Antibody Fv mutations against an HPr family phosphocarrier protein

The target is an HPr family phosphocarrier protein from Eubacteriales.

Target sequence: MYSVEISVNNATGLHARPAAQLVGKAQKFSSKLIIHYNGKQADIKSIISVLAAGIKSGSVVTLEAEGSDEVEAANAIKELIESFTD

Starting Fv, numbered sequentially along each chain: VH: EVQLVESGGDLVKPGGSLKLSCAASGFTIEDDLMSWVRQTPDKRLEWVATILVDPDITYYPDTVKGRFTISRDNAKNTLYLQMSSLKSEDTAMYYCTRLELEGITPTLAMPYWGQGTSVTVSS VL: NIMMTQSPSSLAVSAGEKVTMNCKSSQSLLQEMSGKNVLAWYQQKPGQSPKLLIYWASTRYSGVPDRFTGSGSGTDFTLTISSVQTEDLAVYYCHQQIGDNQSTFGGGTKLEIK

Predicted starting complex, target first:
Amino acid sequence: MYSVEISVNNATGLHARPAAQLVGKAQKFSSKLIIHYNGKQADIKSIISVLAAGIKSGSVVTLEAEGSDEVEAANAIKELIESFTD
Amino acid sequence: EVQLVESGGDLVKPGGSLKLSCAASGFTIEDDLMSWVRQTPDKRLEWVATILVDPDITYYPDTVKGRFTISRDNAKNTLYLQMSSLKSEDTAMYYCTRLELEGITPTLAMPYWGQGTSVTVSS
Amino acid sequence: NIMMTQSPSSLAVSAGEKVTMNCKSSQSLLQEMSGKNVLAWYQQKPGQSPKLLIYWASTRYSGVPDRFTGSGSGTDFTLTISSVQTEDLAVYYCHQQIGDNQSTFGGGTKLEIK
């Protein structure tokens, strides 16, 4: 298991296109990928889960990755989310 | 104004193939989650395919998996459903739908439906 | 797979009466992080495509009259029409989208106006 903190700093947060890009990237990895926020969880391989979570601009979330590619997956997802500019 | 217009429905024999099209306007098809939903003669609604923003990510129920392929052409802003090995139980009105991801408040529902295109599979 | 069961299958009421119809899912539709249920209601008038009425179990879609009210949580959901109008003649479907790889509709409730 590998965990990283991720800052969601883009104007829209994890809505619409950022969420779709996030899910598309997450689906390329074999690890289980779960975001934690305020004691609640969201599976980032599910577009419905990400959108229903309503993760807003200014949030700091914890990504937990577990699997054979957990370090690569977690770091790639962190880089992607922190690269969003919209 | 968002519009979805299905076409390509026809009468085909069992074992045949058919390709449905859905022309979209008023939004960019690649930015949303697109689906095909069919309505059988008994008026039941059944989901049959979804394509994500990443077009390599597609989902199907077991009833059509391996026989149906959803795809899109972003340049034409058009969704497709390729159907093969058609059975009588595939007889339905086929709707193109948009699961709304854009906007301030996503509905996670299907506010936009086309008019449907009719497929009849009969000997 | 999540099964969606609607009841009654049909009903008839006079204009102005209150109508209640039910939808039950075989699994919870609650998304834990948002606390919202990913359940929708659709209206299909004769010869038309389905139209979205309610999403998130209780939120009216734009342009939907406030006589339509969605309620419930978890596995049990209700659509209420407080004062039925003649144009409400339709089949009403509930729908779940809790996951990406499954989208399930209820069997429908046909509403007739006496």

All structures and binding changes here are computational predictions, with no laboratory measurement behind them.

1. In the light-chain D100M mutant, predicted recognition of the target is far poorer, so the starting design remains the parent. Light-chain Asp100 hydrogen bonds to target Ser46 and the backbone of Ile47 and Ile48. Methionine cannot do likewise and may fit poorly here, but the mutant has no reliable pose to inspect.

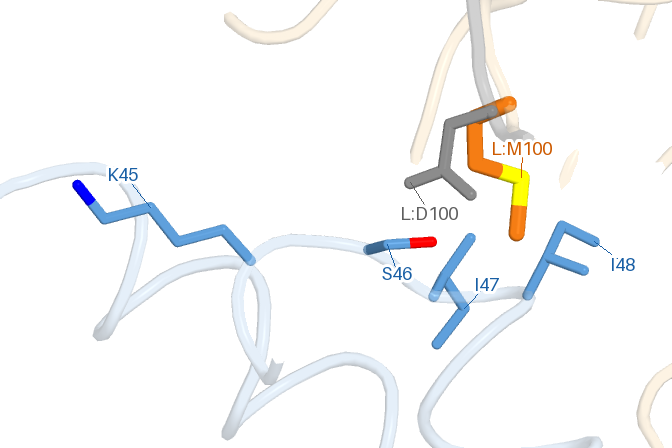
Light-chain D100M laid onto the parent's pose, with the old side chain gray, the new one orange and target Lys45 to Ile48 blue. Dashes in these pictures mark polar contacts in a single prediction; a bond that most other predictions lack is treated as absent in the text.

2. Heavy-chain P55V produces tighter predicted binding and becomes the parent. In CDR-H2, proline has no lasting contact, whereas valine rests against target Ala20, Gln21 and Gly24. A compact nonpolar group plausibly suits this helix face. The pose also shifts: heavy-chain Glu30 gains a salt bridge to target Arg17, and heavy-chain Asp54 loses one to target Lys28.

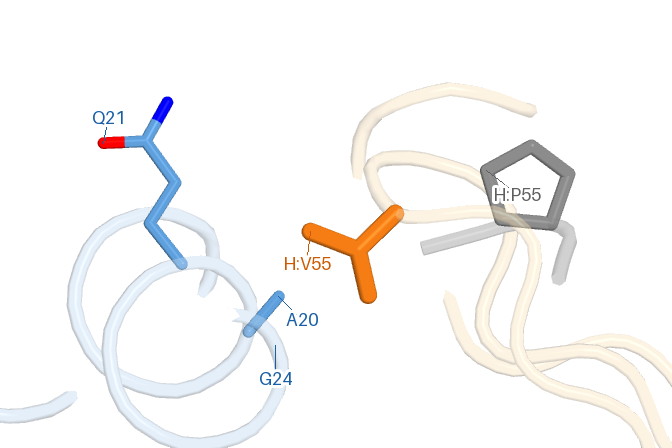
Heavy-chain P55V by target Ala20, Gln21 and Gly24, with the old binder laid onto the new pose.

3. The predicted binding change for light-chain D100E is a decrease, and the parent stays. Glutamate keeps the charge but loses aspartate's hydrogen bonds to target Ser46, Ile47 and Ile48. Its extra methylene may misplace the carboxylate in this parent.

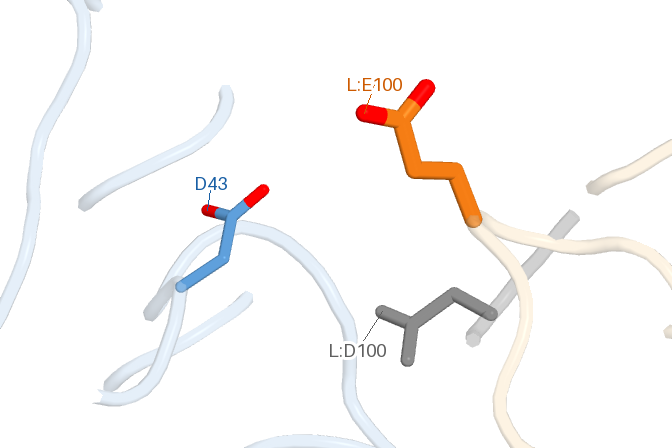
Light-chain D100E by target Asp43, with the old binder laid onto the new pose.

4. In the heavy-chain D54L mutant, predicted recognition is about the same, and the mutation is not kept. Aspartate forms a salt bridge with target Arg17 and a hydrogen bond with Gln21, while leucine lies against Arg17 and Ala20. Nonpolar contact seems to offset the lost polar bonds.

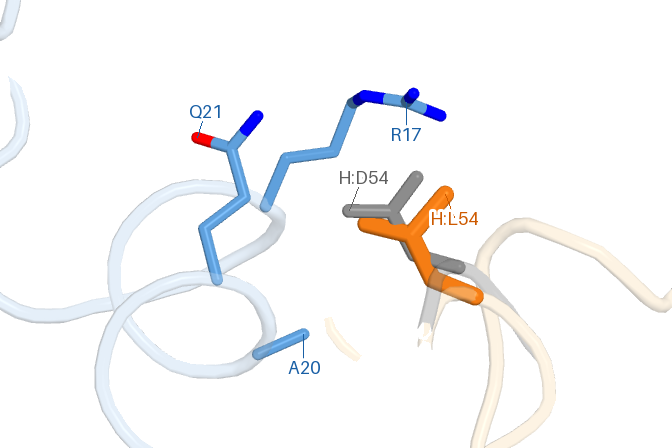
Heavy-chain D54L with target Arg17, Ala20 and Gln21.

5. Heavy-chain V55K produces much looser predicted binding than the parent and is dropped. Lysine still meets target Gly24 but gives up Ala20 and Gln21, and heavy-chain Asp54 loses its hydrogen bond to that glutamine. A long, charged side chain probably sits badly so close to the helix.

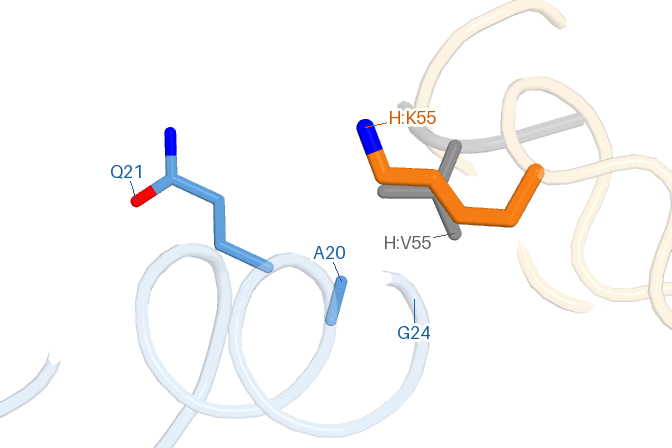
Heavy-chain V55K with target Ala20, Gln21 and Gly24.

6. The predicted binding change for light-chain G35N is negligible, and the parent stays. Neither glycine nor asparagine holds a contact with the target, which likely explains the tolerance at this CDR-L1 position.

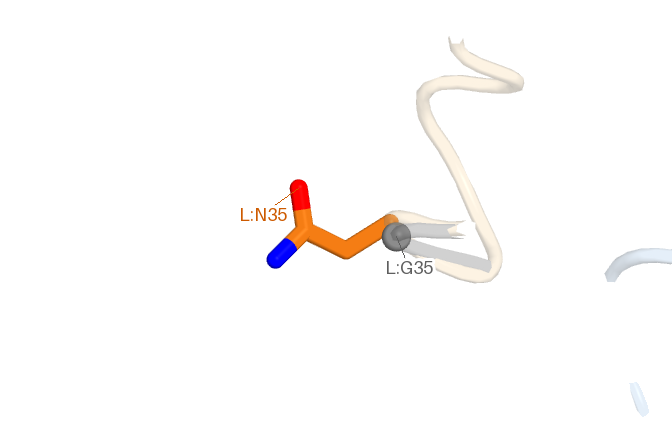
Light-chain G35N, with no target residue close enough to draw.

7. In the mutant combining heavy-chain D54L and E102G with light-chain I98L, predicted recognition is better, and it becomes the parent. Heavy-chain Leu54 again trades polar bonds for packing against target Arg17 and Ala20. Heavy-chain Gly102 grazes target Ala16, where glutamate had no stable contact, and light-chain residue 98 only brushes target Ile48 before and after. D54L alone was neutral, so the gain presumably involves the other mutations or the combination.

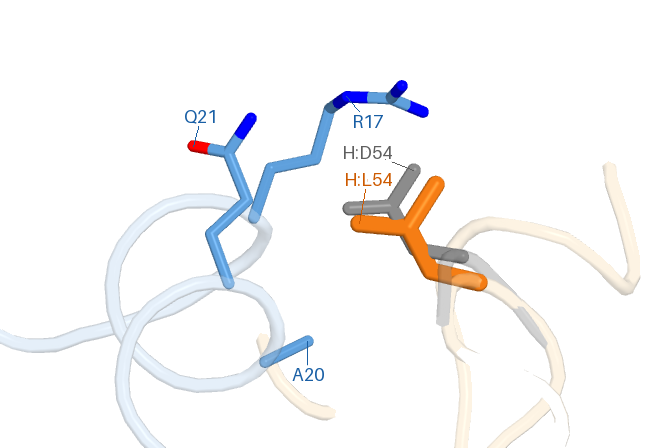
Heavy-chain D54L in the combined mutant, with target Arg17, Ala20 and Gln21.

8. Light-chain D100E, compared with this new parent, produces roughly equivalent predicted binding and is not kept. This time glutamate preserves aspartate's hydrogen bonds and packing along target Ser46 to Ile48. The cost of a mutation appears to depend on whether the surrounding design lets such contacts survive.

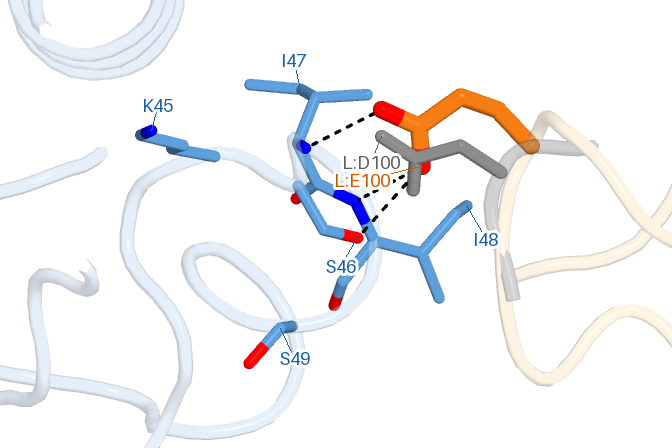
Light-chain D100E with target Lys45 to Ser49.

9. The predicted binding change for heavy-chain G103R with light-chain Q31R and D100S is a decrease, and the parent stays. Light-chain Ser100 only skims target Ser46, losing aspartate's hold on Ser46 to Ile48. Light-chain Arg31 keeps glutamine's contact with target Ala52, and heavy-chain Arg103 loses glycine's faint one with target His15. Heavy-chain Leu101 also loses its backbone hydrogen bond to target Ala16. D100S is a plausible cause but is not isolated.

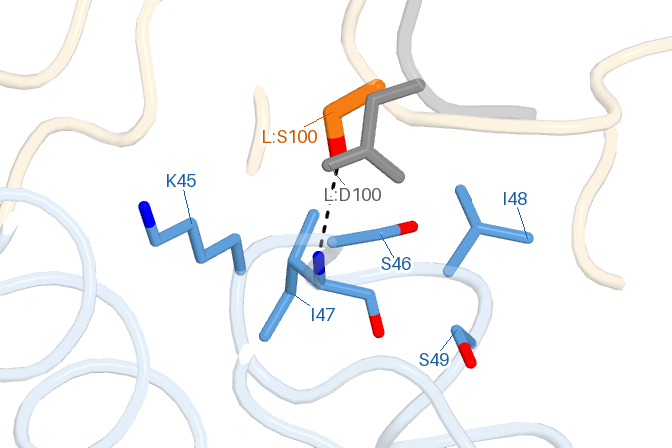
Light-chain D100S with target Lys45 to Ser49.

10. In the light-chain D100P mutant, predicted recognition is better, and it becomes the parent. Proline gives up aspartate's hydrogen bonds yet stays seated against target Ser46, Ile47 and Ile48. A close fit to this segment may therefore matter more than charge or hydrogen bonding, and the ring may also steady CDR-L3.

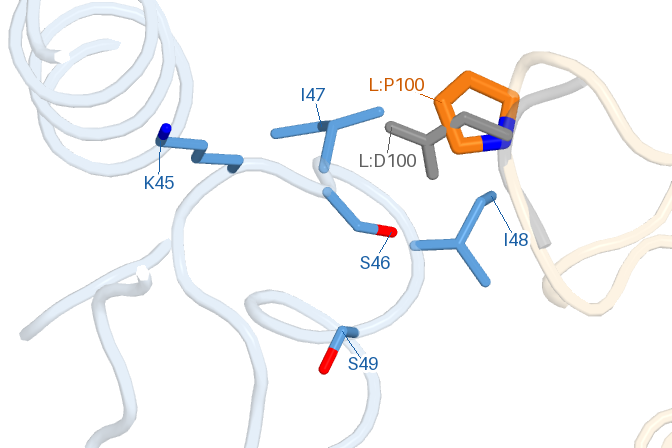
Light-chain D100P with target Lys45 to Ser49.

11. Heavy-chain L99M produces about the same predicted binding as the parent and is not kept. Methionine in CDR-H3 presses against target Ile48, which leucine hardly reaches. The fuller contact may add little because other binder residues already cover Ile48.

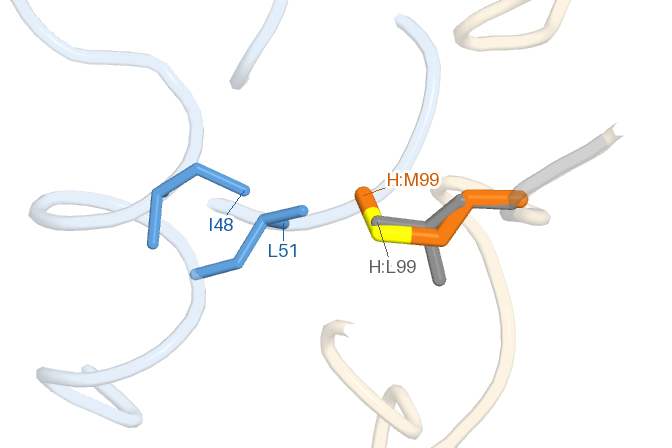
Heavy-chain L99M with target Ile48 and Leu51.

12. The predicted binding change for heavy-chain L101M and I104R with light-chain Q97V is a decrease, and the parent stays. Heavy-chain Met101 keeps target Ala16 and Ile47 and adds Leu51, but lacks leucine's backbone hydrogen bond to Ala16. Heavy-chain residue 104 remains unengaged, and light-chain residue 97 still meets target Ile48. Light-chain Pro100 loses target Ser46 and Ile48, suggesting a disturbed fit beyond the mutated sites.

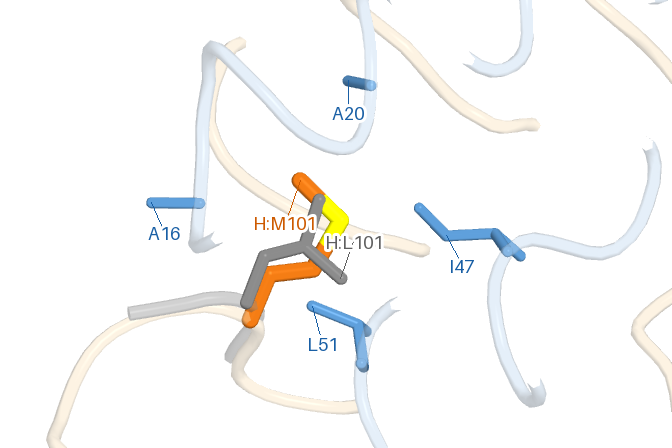
Heavy-chain L101M with target Ala16, Ala20, Ile47 and Leu51.

13. In the light-chain Q31S mutant, predicted recognition is poorer, and the mutation is dropped. Serine keeps glutamine's contact with target Ala52 and adds a hydrogen bond to its backbone. However, heavy-chain Leu101 loses its hold on target Ala16, and light-chain Pro100 loses target Ser46. The shorter side chain may gain its bond at the expense of the wider fit.

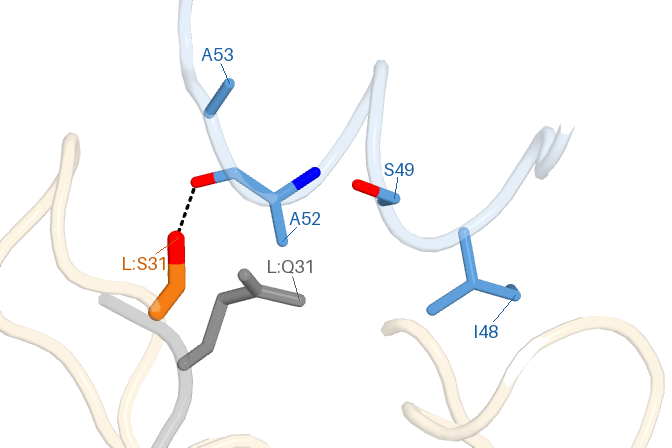
Light-chain Q31S with target Ile48, Ser49, Ala52 and Ala53.

14. Heavy-chain I104R produces essentially equivalent predicted binding, and the parent stays. Neither isoleucine nor arginine makes a lasting target contact. This suggests that the loss in mutant 12 comes from its other mutations or from their combination.

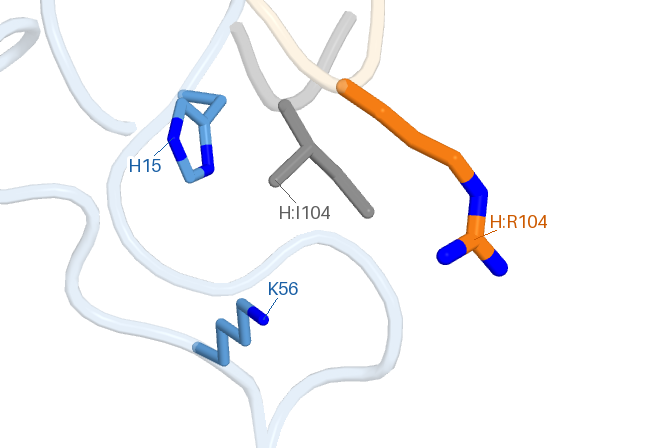
Heavy-chain I104R with target His15 and Lys56.

15. The predicted binding change for heavy-chain G103R is negligible, and it is not kept. Glycine has no stable contact in this parent, and arginine only grazes target His15. This points toward the light-chain mutations as the problem in mutant 9, although the parent has since changed.

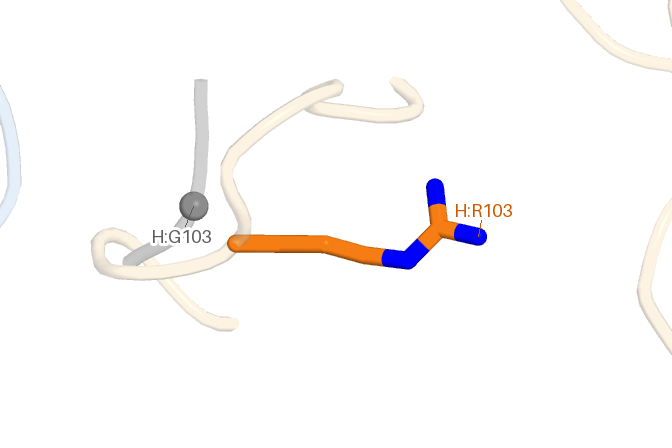
Heavy-chain G103R, with no target residue close enough to draw.

16. In the mutant combining heavy-chain I57K, Y59G and G103E, predicted recognition is poorer, and the parent stays. On the heavy chain, Lys57 keeps isoleucine's contacts with target Val23 and Gln27, Gly59 loses tyrosine's light touch on target Gln27 and Lys45, and residue 103 stays unengaged. Light-chain Pro100 loses target Ser46 and Ile47. Charge beside Val23 or removal of the aromatic ring could be responsible, but the effects are not separated.

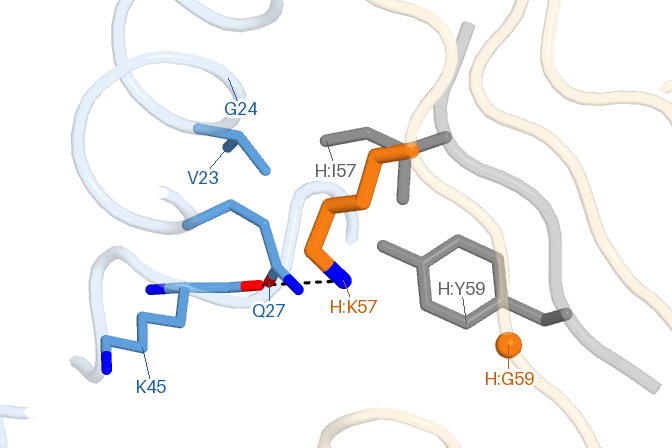
Heavy-chain I57K and Y59G with target Val23, Gly24, Gln27 and Lys45.

17. Heavy-chain V55P and G102L with light-chain P100T produce much looser predicted binding and are dropped. Heavy-chain Pro55 loses target Gly24, and heavy-chain Leu102 loses glycine's faint contact with target Ala16. Light-chain Thr100 merely brushes target Asp43 and Ser46, where proline covered Ser46 to Ile48. Heavy-chain Leu52 and Leu54 also lose contacts with the target helix. Undoing the favorable mutations at both 55 and 100 probably contributes, though each mutation's share is unknown.

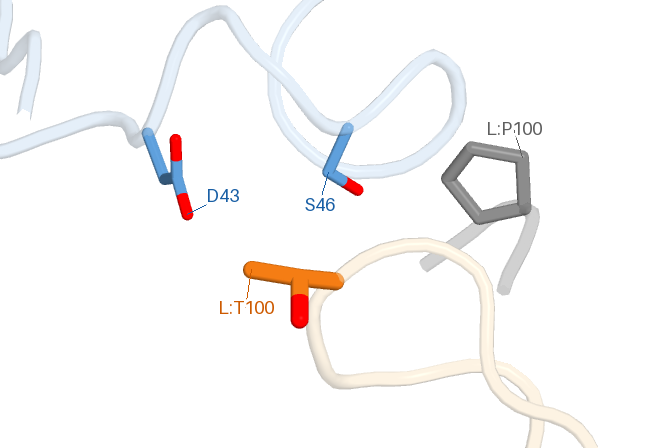
Light-chain P100T by target Asp43 and Ser46, with the old binder laid onto the new pose.

18. The predicted binding change for heavy-chain G103H is negligible, and the parent stays. Histidine just reaches target His15, where glycine has no lasting contact. As with arginine, the side chain seems too peripheral to matter.

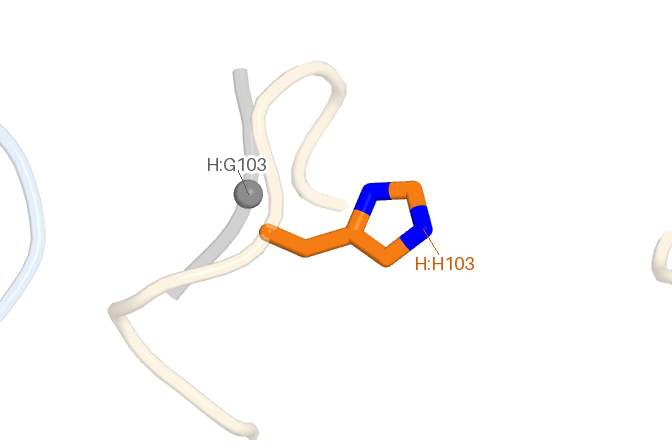
Heavy-chain G103H, with no target residue close enough to draw.

The best design overall is mutant 10, carrying heavy-chain D54L, P55V and E102G and light-chain I98L and D100P. Its predicted binding is far better than that of the starting design, and its interface is modelled with confidence.

Final Fv: VH: EVQLVESGGDLVKPGGSLKLSCAASGFTIEDDLMSWVRQTPDKRLEWVATILVLVDITYYPDTVKGRFTISRDNAKNTLYLQMSSLKSEDTAMYYCTRLELGGITPTLAMPYWGQGTSVTVSS VL: NIMMTQSPSSLAVSAGEKVTMNCKSSQSLLQEMSGKNVLAWYQQKPGQSPKLLIYWASTRYSGVPDRFTGSGSGTDFTLTISSVQTEDLAVYYCHQQLGPNQSTFGGGTKLEIK

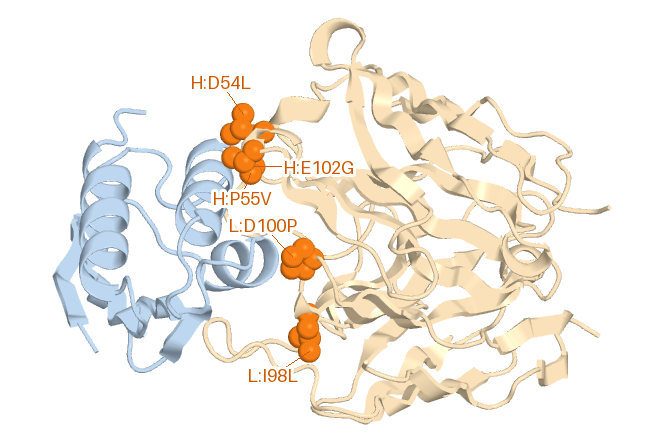
The final complex, with the target pale blue, the binder pale orange and the side chains that differ from the start as orange spheres.

The predictions favor a largely nonpolar grip on two target patches. Along target Arg17 to Gln27, heavy-chain Leu52, Leu54, Val55 and Ile57 supply aliphatic packing, while heavy-chain Asp31 forms a salt bridge with Arg17. Heavy-chain position 55 favors compact valine over proline or lysine, whereas 54 accepts aspartate or leucine.

Around target Ser46 to Ala53, light-chain position 100 needs a close fit to Ser46, Ile47 and Ile48. Proline does best, aspartate also fits, and glutamate depends on the parent. Heavy-chain Leu33, Leu101, Pro106 and Leu108 add nonpolar cover alongside light-chain Gln31 and Gln97, and light-chain Met33 extends the contact to target Tyr37 and Lys40 to Ala42.

The predictions disfavor lysine at heavy-chain 55, methionine at light-chain 100 and serine at light-chain 31. They also argue against changes that pull heavy-chain Leu101 off target Ala16, a loss shared by several poorer mutants. Heavy-chain 103 and 104 and light-chain 35 tolerate the single mutations tried but offer no predicted gain.